An arginine near the end of the chain stood out at the binding site on this bacterial hemerythrin-like domain-containing protein. It lay beside a patch rich in leucine, on a largely helical surface otherwise dominated by glutamate and aspartate.

Target sequence: MATKAPKRTKDDLKRAKQNALDLLKEDHQKVQKMFTAFSRLKEKGDPIDKENLVEETCLELLVHADLEEQVFYPAVRKAIHDPELMNEAKVEHGETRELIAQIQEMEAADELYNAKVTVLGEYVVHHIREEEDAMFPRILQSRLDLDELGDRMLARKEALLAEREAQ

The starting design was a helical minibinder of 88 residues: MRSPEDELVDEIVDSLKRMFFYLMIDRPGFTEEDREEAREMFRGFREEAYRFFRENAGRLSEDEMYEVSKRAYGLKRHDLKRRMRARR

The two are predicted to dock like this:
């Protein structure tokens, strides 16, 4: 589905102030809906529509992971002093990125395509639960300025897209 | 001054351009020839999108324009990926 109103950008639709955790939860909900939509397409959906949905989902995941790695996780490492938790999150990101790279090389007709996207969804759901259930409560008890962090995350998201377009 | 139709096509193409560049250009293992072919494919798609919407102005809703454009892009991306896989 394309954007809503033609006069406004997608970023304009997020006018309500959101802190860093609100932004991540919104991304988490969006991606989970995309995997639900995939489950409806995987057996009987048009192959090009299915590939488009999967590519859009991978884009959301890669942008989300880049923001976490470049802005969110460094700030959280300083705030909660739990290197084991943060290292585990990094390993999970690596597994997710590797599976995305495999899927990006494939087409809907490949025998393992549906299975790999399904497993990607399982990885993502697990990662989201670990973040929201284990990491976020620790962050809320810390002194981390979540509004300032959210502003930095939004700015970085726009910069990531501009850097890619310049290539 | 751009027409409202041209502005809508700009938005559609820009949305797809973000997906294209994030996924196709920034891939490990792509040679510069691969990247140039991908850029060439996207330029062709963009020219076709503008021509298509100008020829069909007023006949499609905004949602229909997005759906048609996304499918056309998907077909070109699919073909490009097959050619790149064949070279490996």
């Amino acid at each position: 589905m394309a954007t809503k109103a033609p006069k406004r950008t997608k970023d304009d639709l997020k006018r309500a102030k959101q802190n860093a955790l609100d932004l991540l939860k919104e991304d988490h909900q969006k991606v989970q809906k995309m995997f639900t939509a995939f489950s409806r397409l995987k057996e009987k959906g048009d192959p090009i529509d299915k590939e488009n949905l999967v590519e859009e989902t991978c884009l959301e995941l890669l942008v989300h992971a880049d923001l976490e790695e470049q802005v969110f996780y460094p700030a959280v490492r300083k705030a909660i002093h739990d290197p084991e938790l943060m290292n585990e999150a990094k390993v999970e990101h690596g597994e997710t990125r590797e599976l995305i790279a495999q899927i990006q090389e494939m087409e809907a007709a490949d025998e393992l395509y549906n299975a790999k996207v399904t497993v990607l969804g399982e990885y993502v759901v697990h990662h989201i639960r670990e973040e929201e259930d284990a990491m976020f409560p620790r962050i809320l008890q810390s002194r981390l300025d979540l509004d300032e962090l959210g502003d930095r995350m939004l700015a970085r998201k726009e910069a990531l897209l501009a850097e890619r377009e310049a290539q | 001054m751009r027409s409202p139709e041209d502005e809508l096509v700009d938005e559609i193409v820009d949305s797809l351009k973000r997906m294209f560049f994030y996924l196709m250009i920034d891939r490990p293992g792509f040679t510069e020839e691969d990247r140039e072919e991908a850029r060439e494919m996207f330029r062709g798609f963009r020219e076709e999108a503008y021509r298509f919407f100008r020829e069909n102005a007023g006949r499609l809703s905004e949602d229909e324009m997005y759906e048609v454009s996304k499918r056309a892009y998907g077909l070109k991306r699919h073909d490009l990926k097959r050619r790149m896989r064949a070279r490996r």

Its first helix laid Y22 against the target's hydrophobic patch and that arginine, R164, while its third helix presented basic side chains to the target's carboxylates. All structures and effects on binding described here were computed, and none was tested by experiment. Each trial mutated the reference, meaning the best binder so far, and mutations were carried forward only where stated.

## Trial 1: M19R

M19R greatly improved predicted binding and gave a new reference. In helix 1, methionine had rested against target E55 and E56 without answering their charge. Arginine formed a salt bridge with E56 and lay against target L59, while binder Y22 gained contact with target L160. A charged tip on an aliphatic stem plausibly suited this border between acidic and hydrophobic surface.

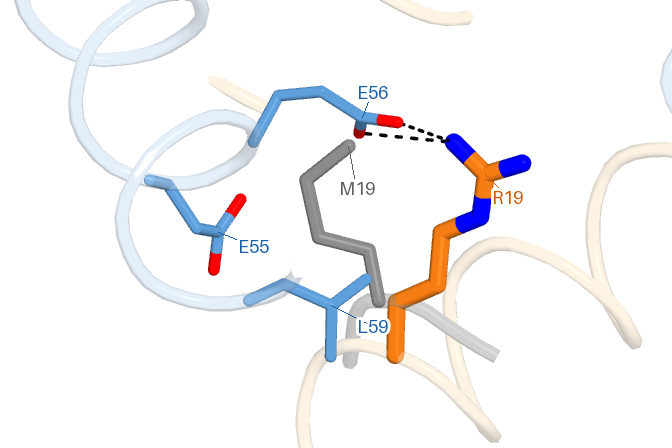
M19R beside target E55, E56 and L59, with the old side chain gray, the new one orange and target residues blue. Only one of the repeated predictions is pictured each time, with dashes for its possible hydrogen bonds; the discussion ignores those that don't recur across predictions.

## Trial 2: Y22I+H78R

The predicted effect of Y22I+H78R was strongly negative. Y22 had touched target L59, L62, V63, L160 and R164 and hydrogen-bonded to D66; isoleucine retained only R164. In helix 3, binder R78 made salt bridges with target E51 and E107, so the vacated patch seemed the likelier cause.

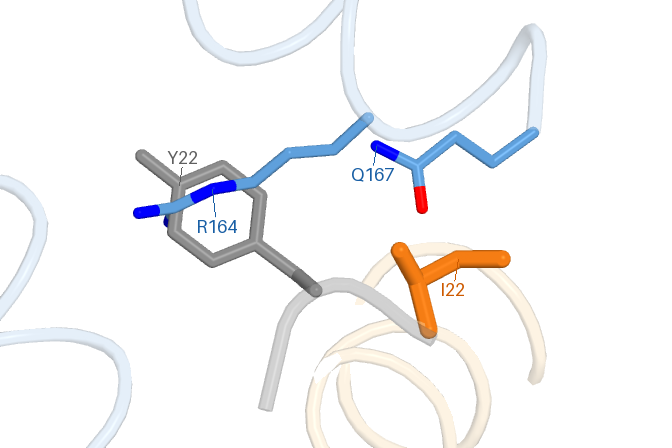
Y22I near target R164 and Q167, with the old binder superimposed on the new pose.

## Trial 3: F20L+L75Q

F20L+L75Q reduced predicted binding. In helix 1, leucine met target E55 and E56, where phenylalanine had only grazed E55, and in helix 3 glutamine preserved the contact with target I48. The binder shifted, however, drawing its Y22 away from target L59 and L62, which may have outweighed the local gain.

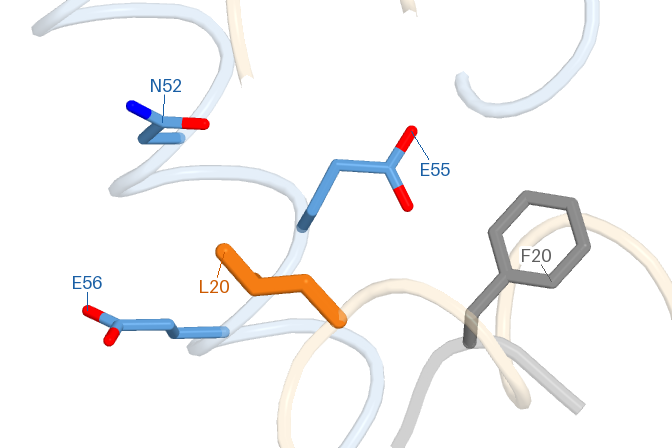
F20L with target N52, E55 and E56.

## Trial 4: D26N

With D26N, predicted binding was essentially unchanged. The helix 1 aspartate had formed a salt bridge with target R164, which the neutral amide scarcely reached. Either that ion pair contributed little, or a new one between binder R85 and target D110 offset its loss.

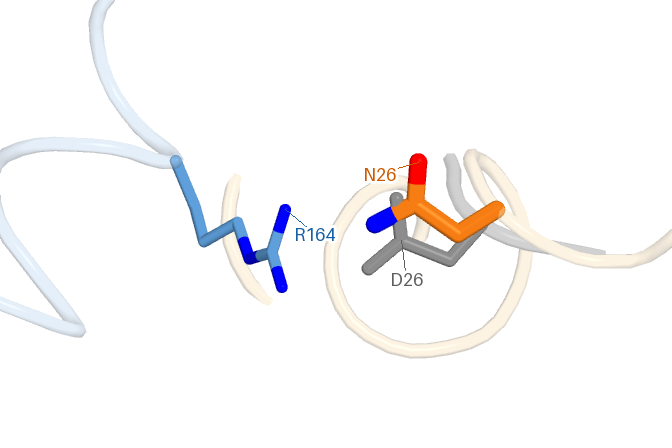
D26N beside target R164.

## Trial 5: Y22H+Y73F

Y22H+Y73F was predicted to impair binding severely. Histidine lay against target R164 and Q167, forfeiting the hydrophobic patch and the bond to D66. In helix 3, removing the hydroxyl of Y73 ended its hydrogen bond and packing with target E55. Either loss could have contributed.

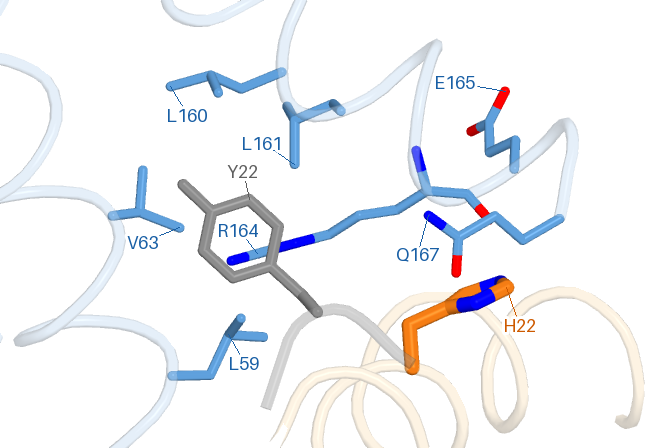
Y22H among target L59, V63, L160, R164 and Q167.

## Trial 6: R27Q

R27Q sharply reduced predicted binding. From the loop after helix 1, arginine had lain against target Q104 and E105 and paired with the E105 carboxylate. The shorter, neutral glutamine merely brushed Q104. Binder Y22 also lost target L59, L62 and V63, suggesting that in this design the loop contact helped to seat the neighboring helix.

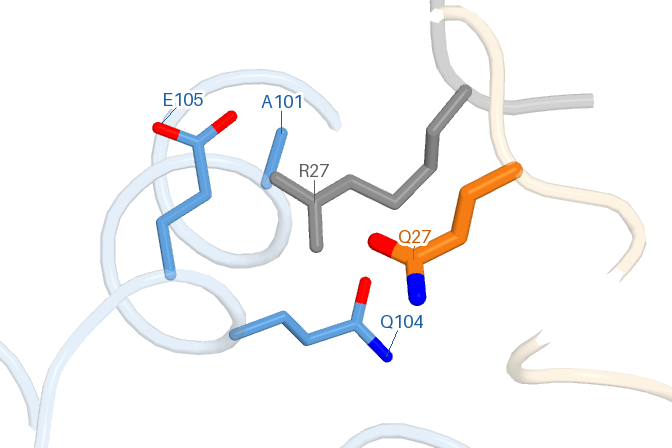
R27Q with target A101, Q104 and E105.

## Trial 7: F20I+Y22F

F20I+Y22F had a large negative predicted effect. Isoleucine gained contact with target E56, but phenylalanine left the hydrophobic patch and touched only target R164 and Q167. The tyrosine hydroxyl may have held the ring in place through its bond to target D66, although the simultaneous change at position 20 left this uncertain.

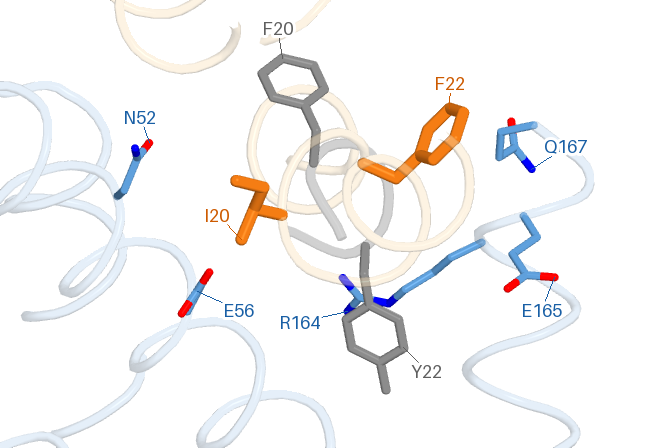
Y22F and F20I near target N52, E56, R164 and Q167, with the old binder superimposed on the new pose.

## Trial 8: I25A+L75E

Predicted binding improved with I25A+L75E, and both mutations joined M19R in the reference. In helix 1, alanine gave up most of isoleucine's contact with target R164 and Q167, while glutamate touched target I48 as leucine had. Binder R19 also lost its salt bridge with target E56. The contacts did not explain the gain, and neither mutation could be credited alone.

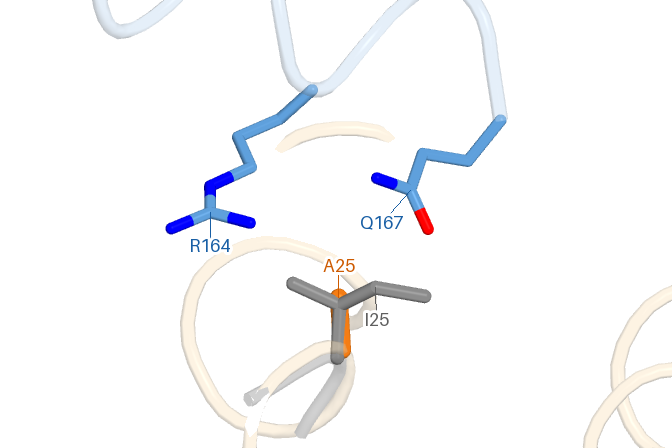
I25A beside target R164 and Q167.

## Trial 9: L23V

L23V left predicted binding about the same. The helix 1 leucine had touched target E55, C58 and L59, whereas valine touched L59, L62 and Q104. One aliphatic side chain apparently served as well as the other, and the reference kept leucine.

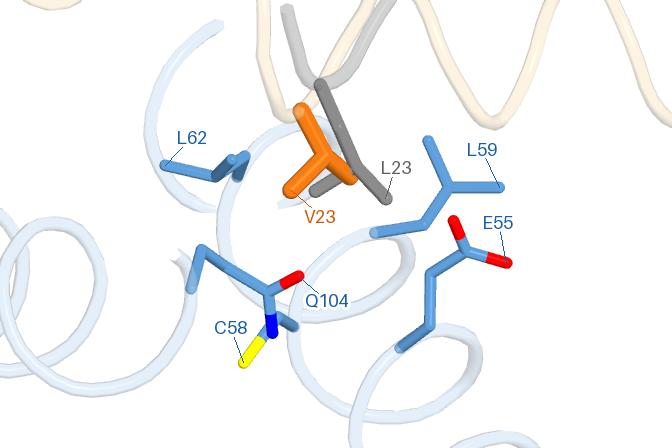
L23V among target E55, C58, L59, L62 and Q104.

## Trial 10: Y22M

Y22M was predicted to impair binding. Methionine reached target L59, L161 and R164, but lost L62, V63, L160 and the hydrogen bond to D66. As a single mutation, it implicated position 22 directly: a flexible hydrophobic chain seemed an incomplete substitute for a broad ring with a polar tip.

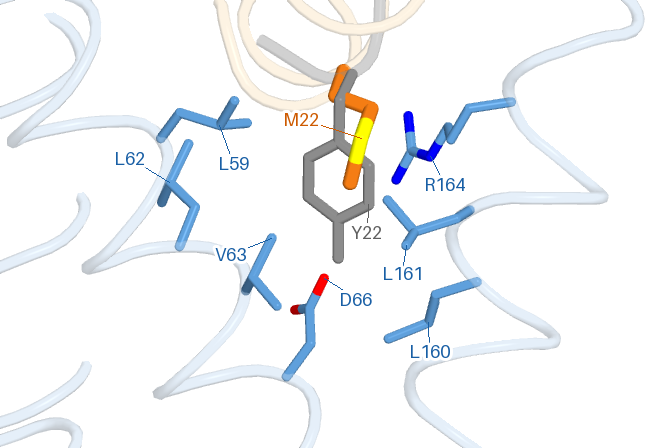
Y22M with target L59, L62, V63, D66, L160, L161 and R164.

## Trial 11: R77E+R88E

R77E+R88E greatly reduced predicted binding. In helix 3, R77 had hydrogen-bonded to target N52 and rested against E55; its replacement put a negative charge close to that glutamate. At the binder's C terminus, position 88 lost its salt bridge with target E105. Both charge reversals probably suited the acidic surface poorly.

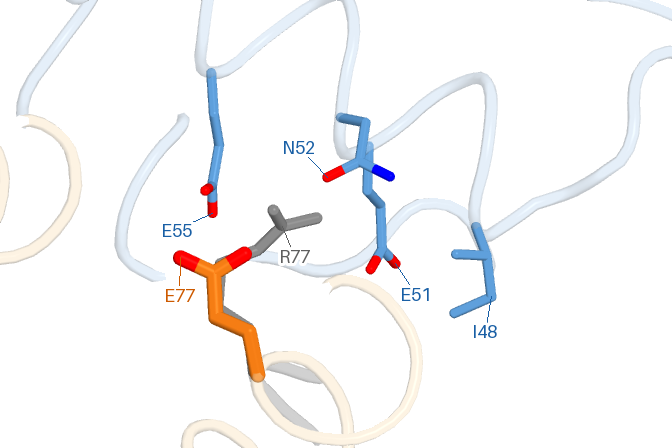
R77E near target I48, E51, N52 and E55.

## Trial 12: Y22G+R39L

For Y22G+R39L, the predicted effect was negative. Glycine had no side chain to cover the hydrophobic patch and offered only a backbone hydrogen bond to target R164. In helix 2, leucine lost the bond that R39 had made to the backbone of target Q167. The missing ring was the more extensive loss and probably the more costly.

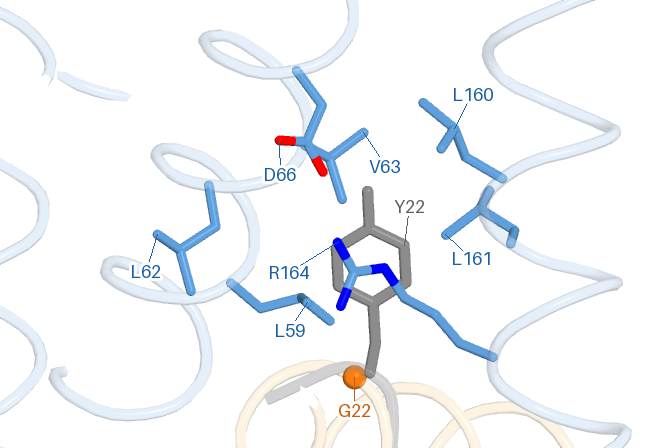
Y22G with target L59, L62, V63, D66 and R164.

## Trial 13: R77G+R88H

Predicted binding was much reduced by R77G+R88H. Neither new residue held a lasting contact, whereas the arginines had engaged target N52, E55 and E105. No negative charge was introduced this time, which suggested that one or both arginines were valuable in their own right.

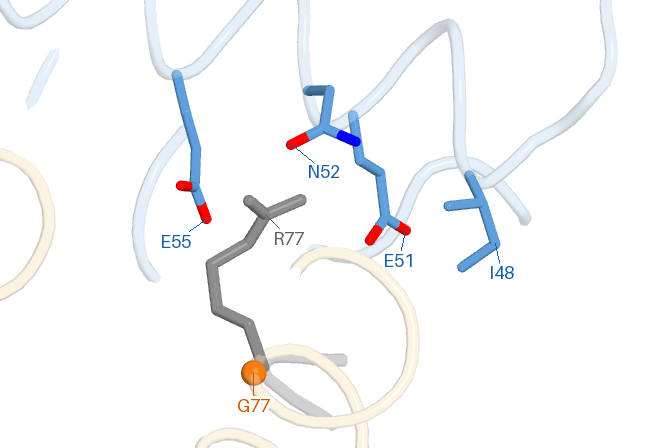
R77G near target I48, E51, N52 and E55.

## Trial 14: R19I+G74Y

R19I+G74Y had a negative predicted effect. Isoleucine kept the contact with target L59 and added E55, while in helix 3 tyrosine pressed against target I48 and E51, where glycine had hardly met the surface. Binder L23 lost target L59, and binder E67 approached the like charge of target D49. The lost positive charge or the added bulk could have been responsible.

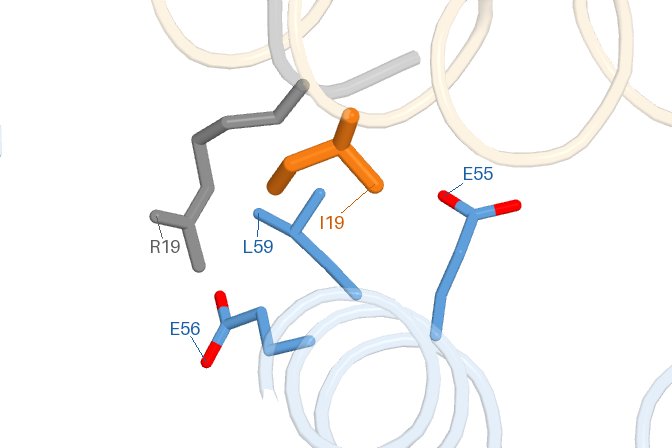
R19I beside target E55, E56 and L59.

## Trial 15: R39A

R39A made no appreciable difference to predicted binding. The hydrogen bond from helix 2 to the backbone of target Q167 disappeared, while binder Y73 regained its bond to target E55. The link to the target's terminal residue thus appeared dispensable, which pointed further toward Y22G as the cause in trial 12.

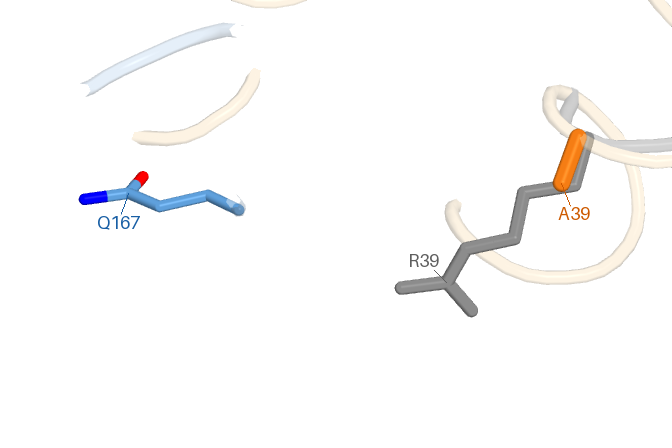
R39A with target Q167.

## Trial 16: Y22H+R85I

Y22H+R85I was predicted to impair binding greatly. Histidine retained target L59, V63 and R164, but not L62, L160 or the bond to D66. In helix 3, isoleucine exchanged a salt bridge with target E107 for packing against E105 and M106. Both positions had surrendered a bond to a carboxylate, and their effects could not be separated.

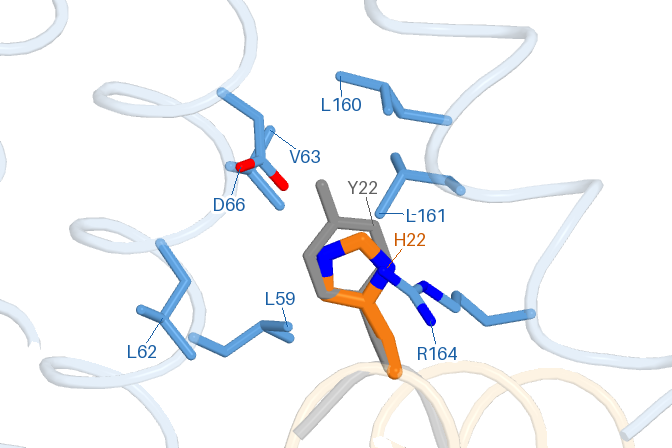
Y22H among target L59, L62, V63, D66, L160 and R164.

## Trial 17: D26W

D26W reduced predicted binding. The salt bridge with target R164 was lost, and tryptophan found no stable partner. Because asparagine had given up the same bridge without penalty, the bulky, unengaged ring was the more plausible cause.

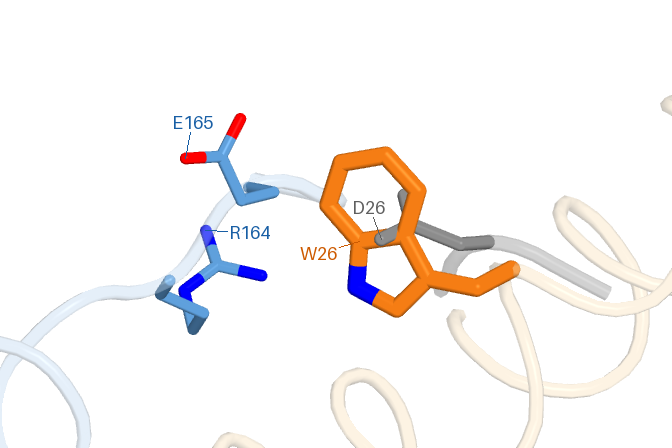
D26W near target R164 and E165.

## Trial 18: D26N+R27Q

The predicted effect of D26N+R27Q was positive, and the pair entered the reference. In place of the salt bridge with target R164, N26 touched target L62 and hydrogen-bonded to the backbone of R97. Q27 preserved arginine's packing against target A101 and its bond to that residue's backbone, and replaced the salt bridge to E105 with a hydrogen bond.

Separately, D26N had been neutral and R27Q strongly unfavorable in the predictions. The two amides may have settled against the target cooperatively, although the single mutations had been tried before I25A+L75E, so the changed background could also have mattered.

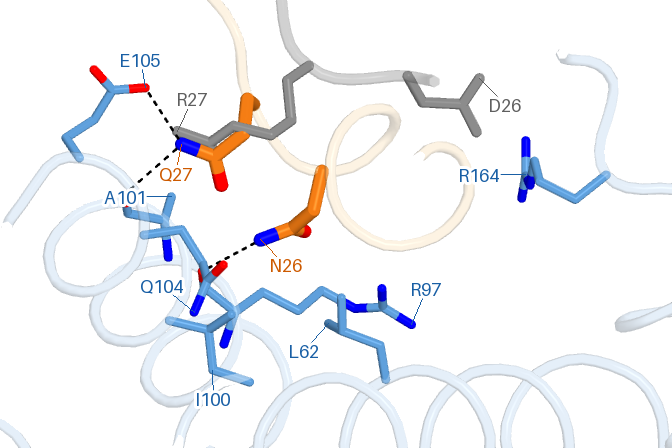
R27Q and D26N with target L62, R97, A101, Q104, E105 and R164.

## The design and its interface

The best design carried M19R+I25A+D26N+Q27 in its first helix and adjoining loop, with Q27 arising from R27Q, and L75E in its third helix. Its predicted binding was greatly improved over the start, and its interface was modeled with confidence.

Final sequence: MRSPEDELVDEIVDSLKRRFFYLMANQPGFTEEDREEAREMFRGFREEAYRFFRENAGRLSEDEMYEVSKRAYGEKRHDLKRRMRARR

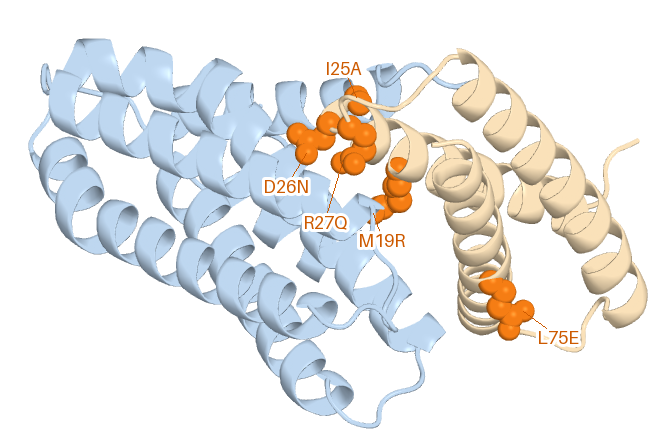
The whole final complex, with the target pale blue, the binder pale orange and side chains that differ from the start as orange spheres.

The predictions favored, above all, tyrosine at binder position 22, with its ring on target L59, L62, V63 and L160 and its hydroxyl bonded to D66. Every variant lacking it fared worse, although only methionine was tried alone. Nearby, they preferred arginine to methionine at 19 and accepted either leucine or valine at 23. Alanine at 25 and glutamate at 75 were supported only as a pair, as were the amides at 26 and 27 that reached target R97, A101 and E105. Position 39 did not need its arginine.

Across the acidic surface, the favored design kept basic side chains: binder K70 facing target E56, R71 facing D46 and D49, R77 facing N52 and E55, R82 and R85 facing E107, and R88 facing E105. The evidence was strongest for R77 and R88 taken together. The predictions argued against removing or reversing those two charges, placing tryptophan at 26, introducing glutamine at 27 without its accompanying mutations, and making changes that drew Y22 off the hydrophobic patch.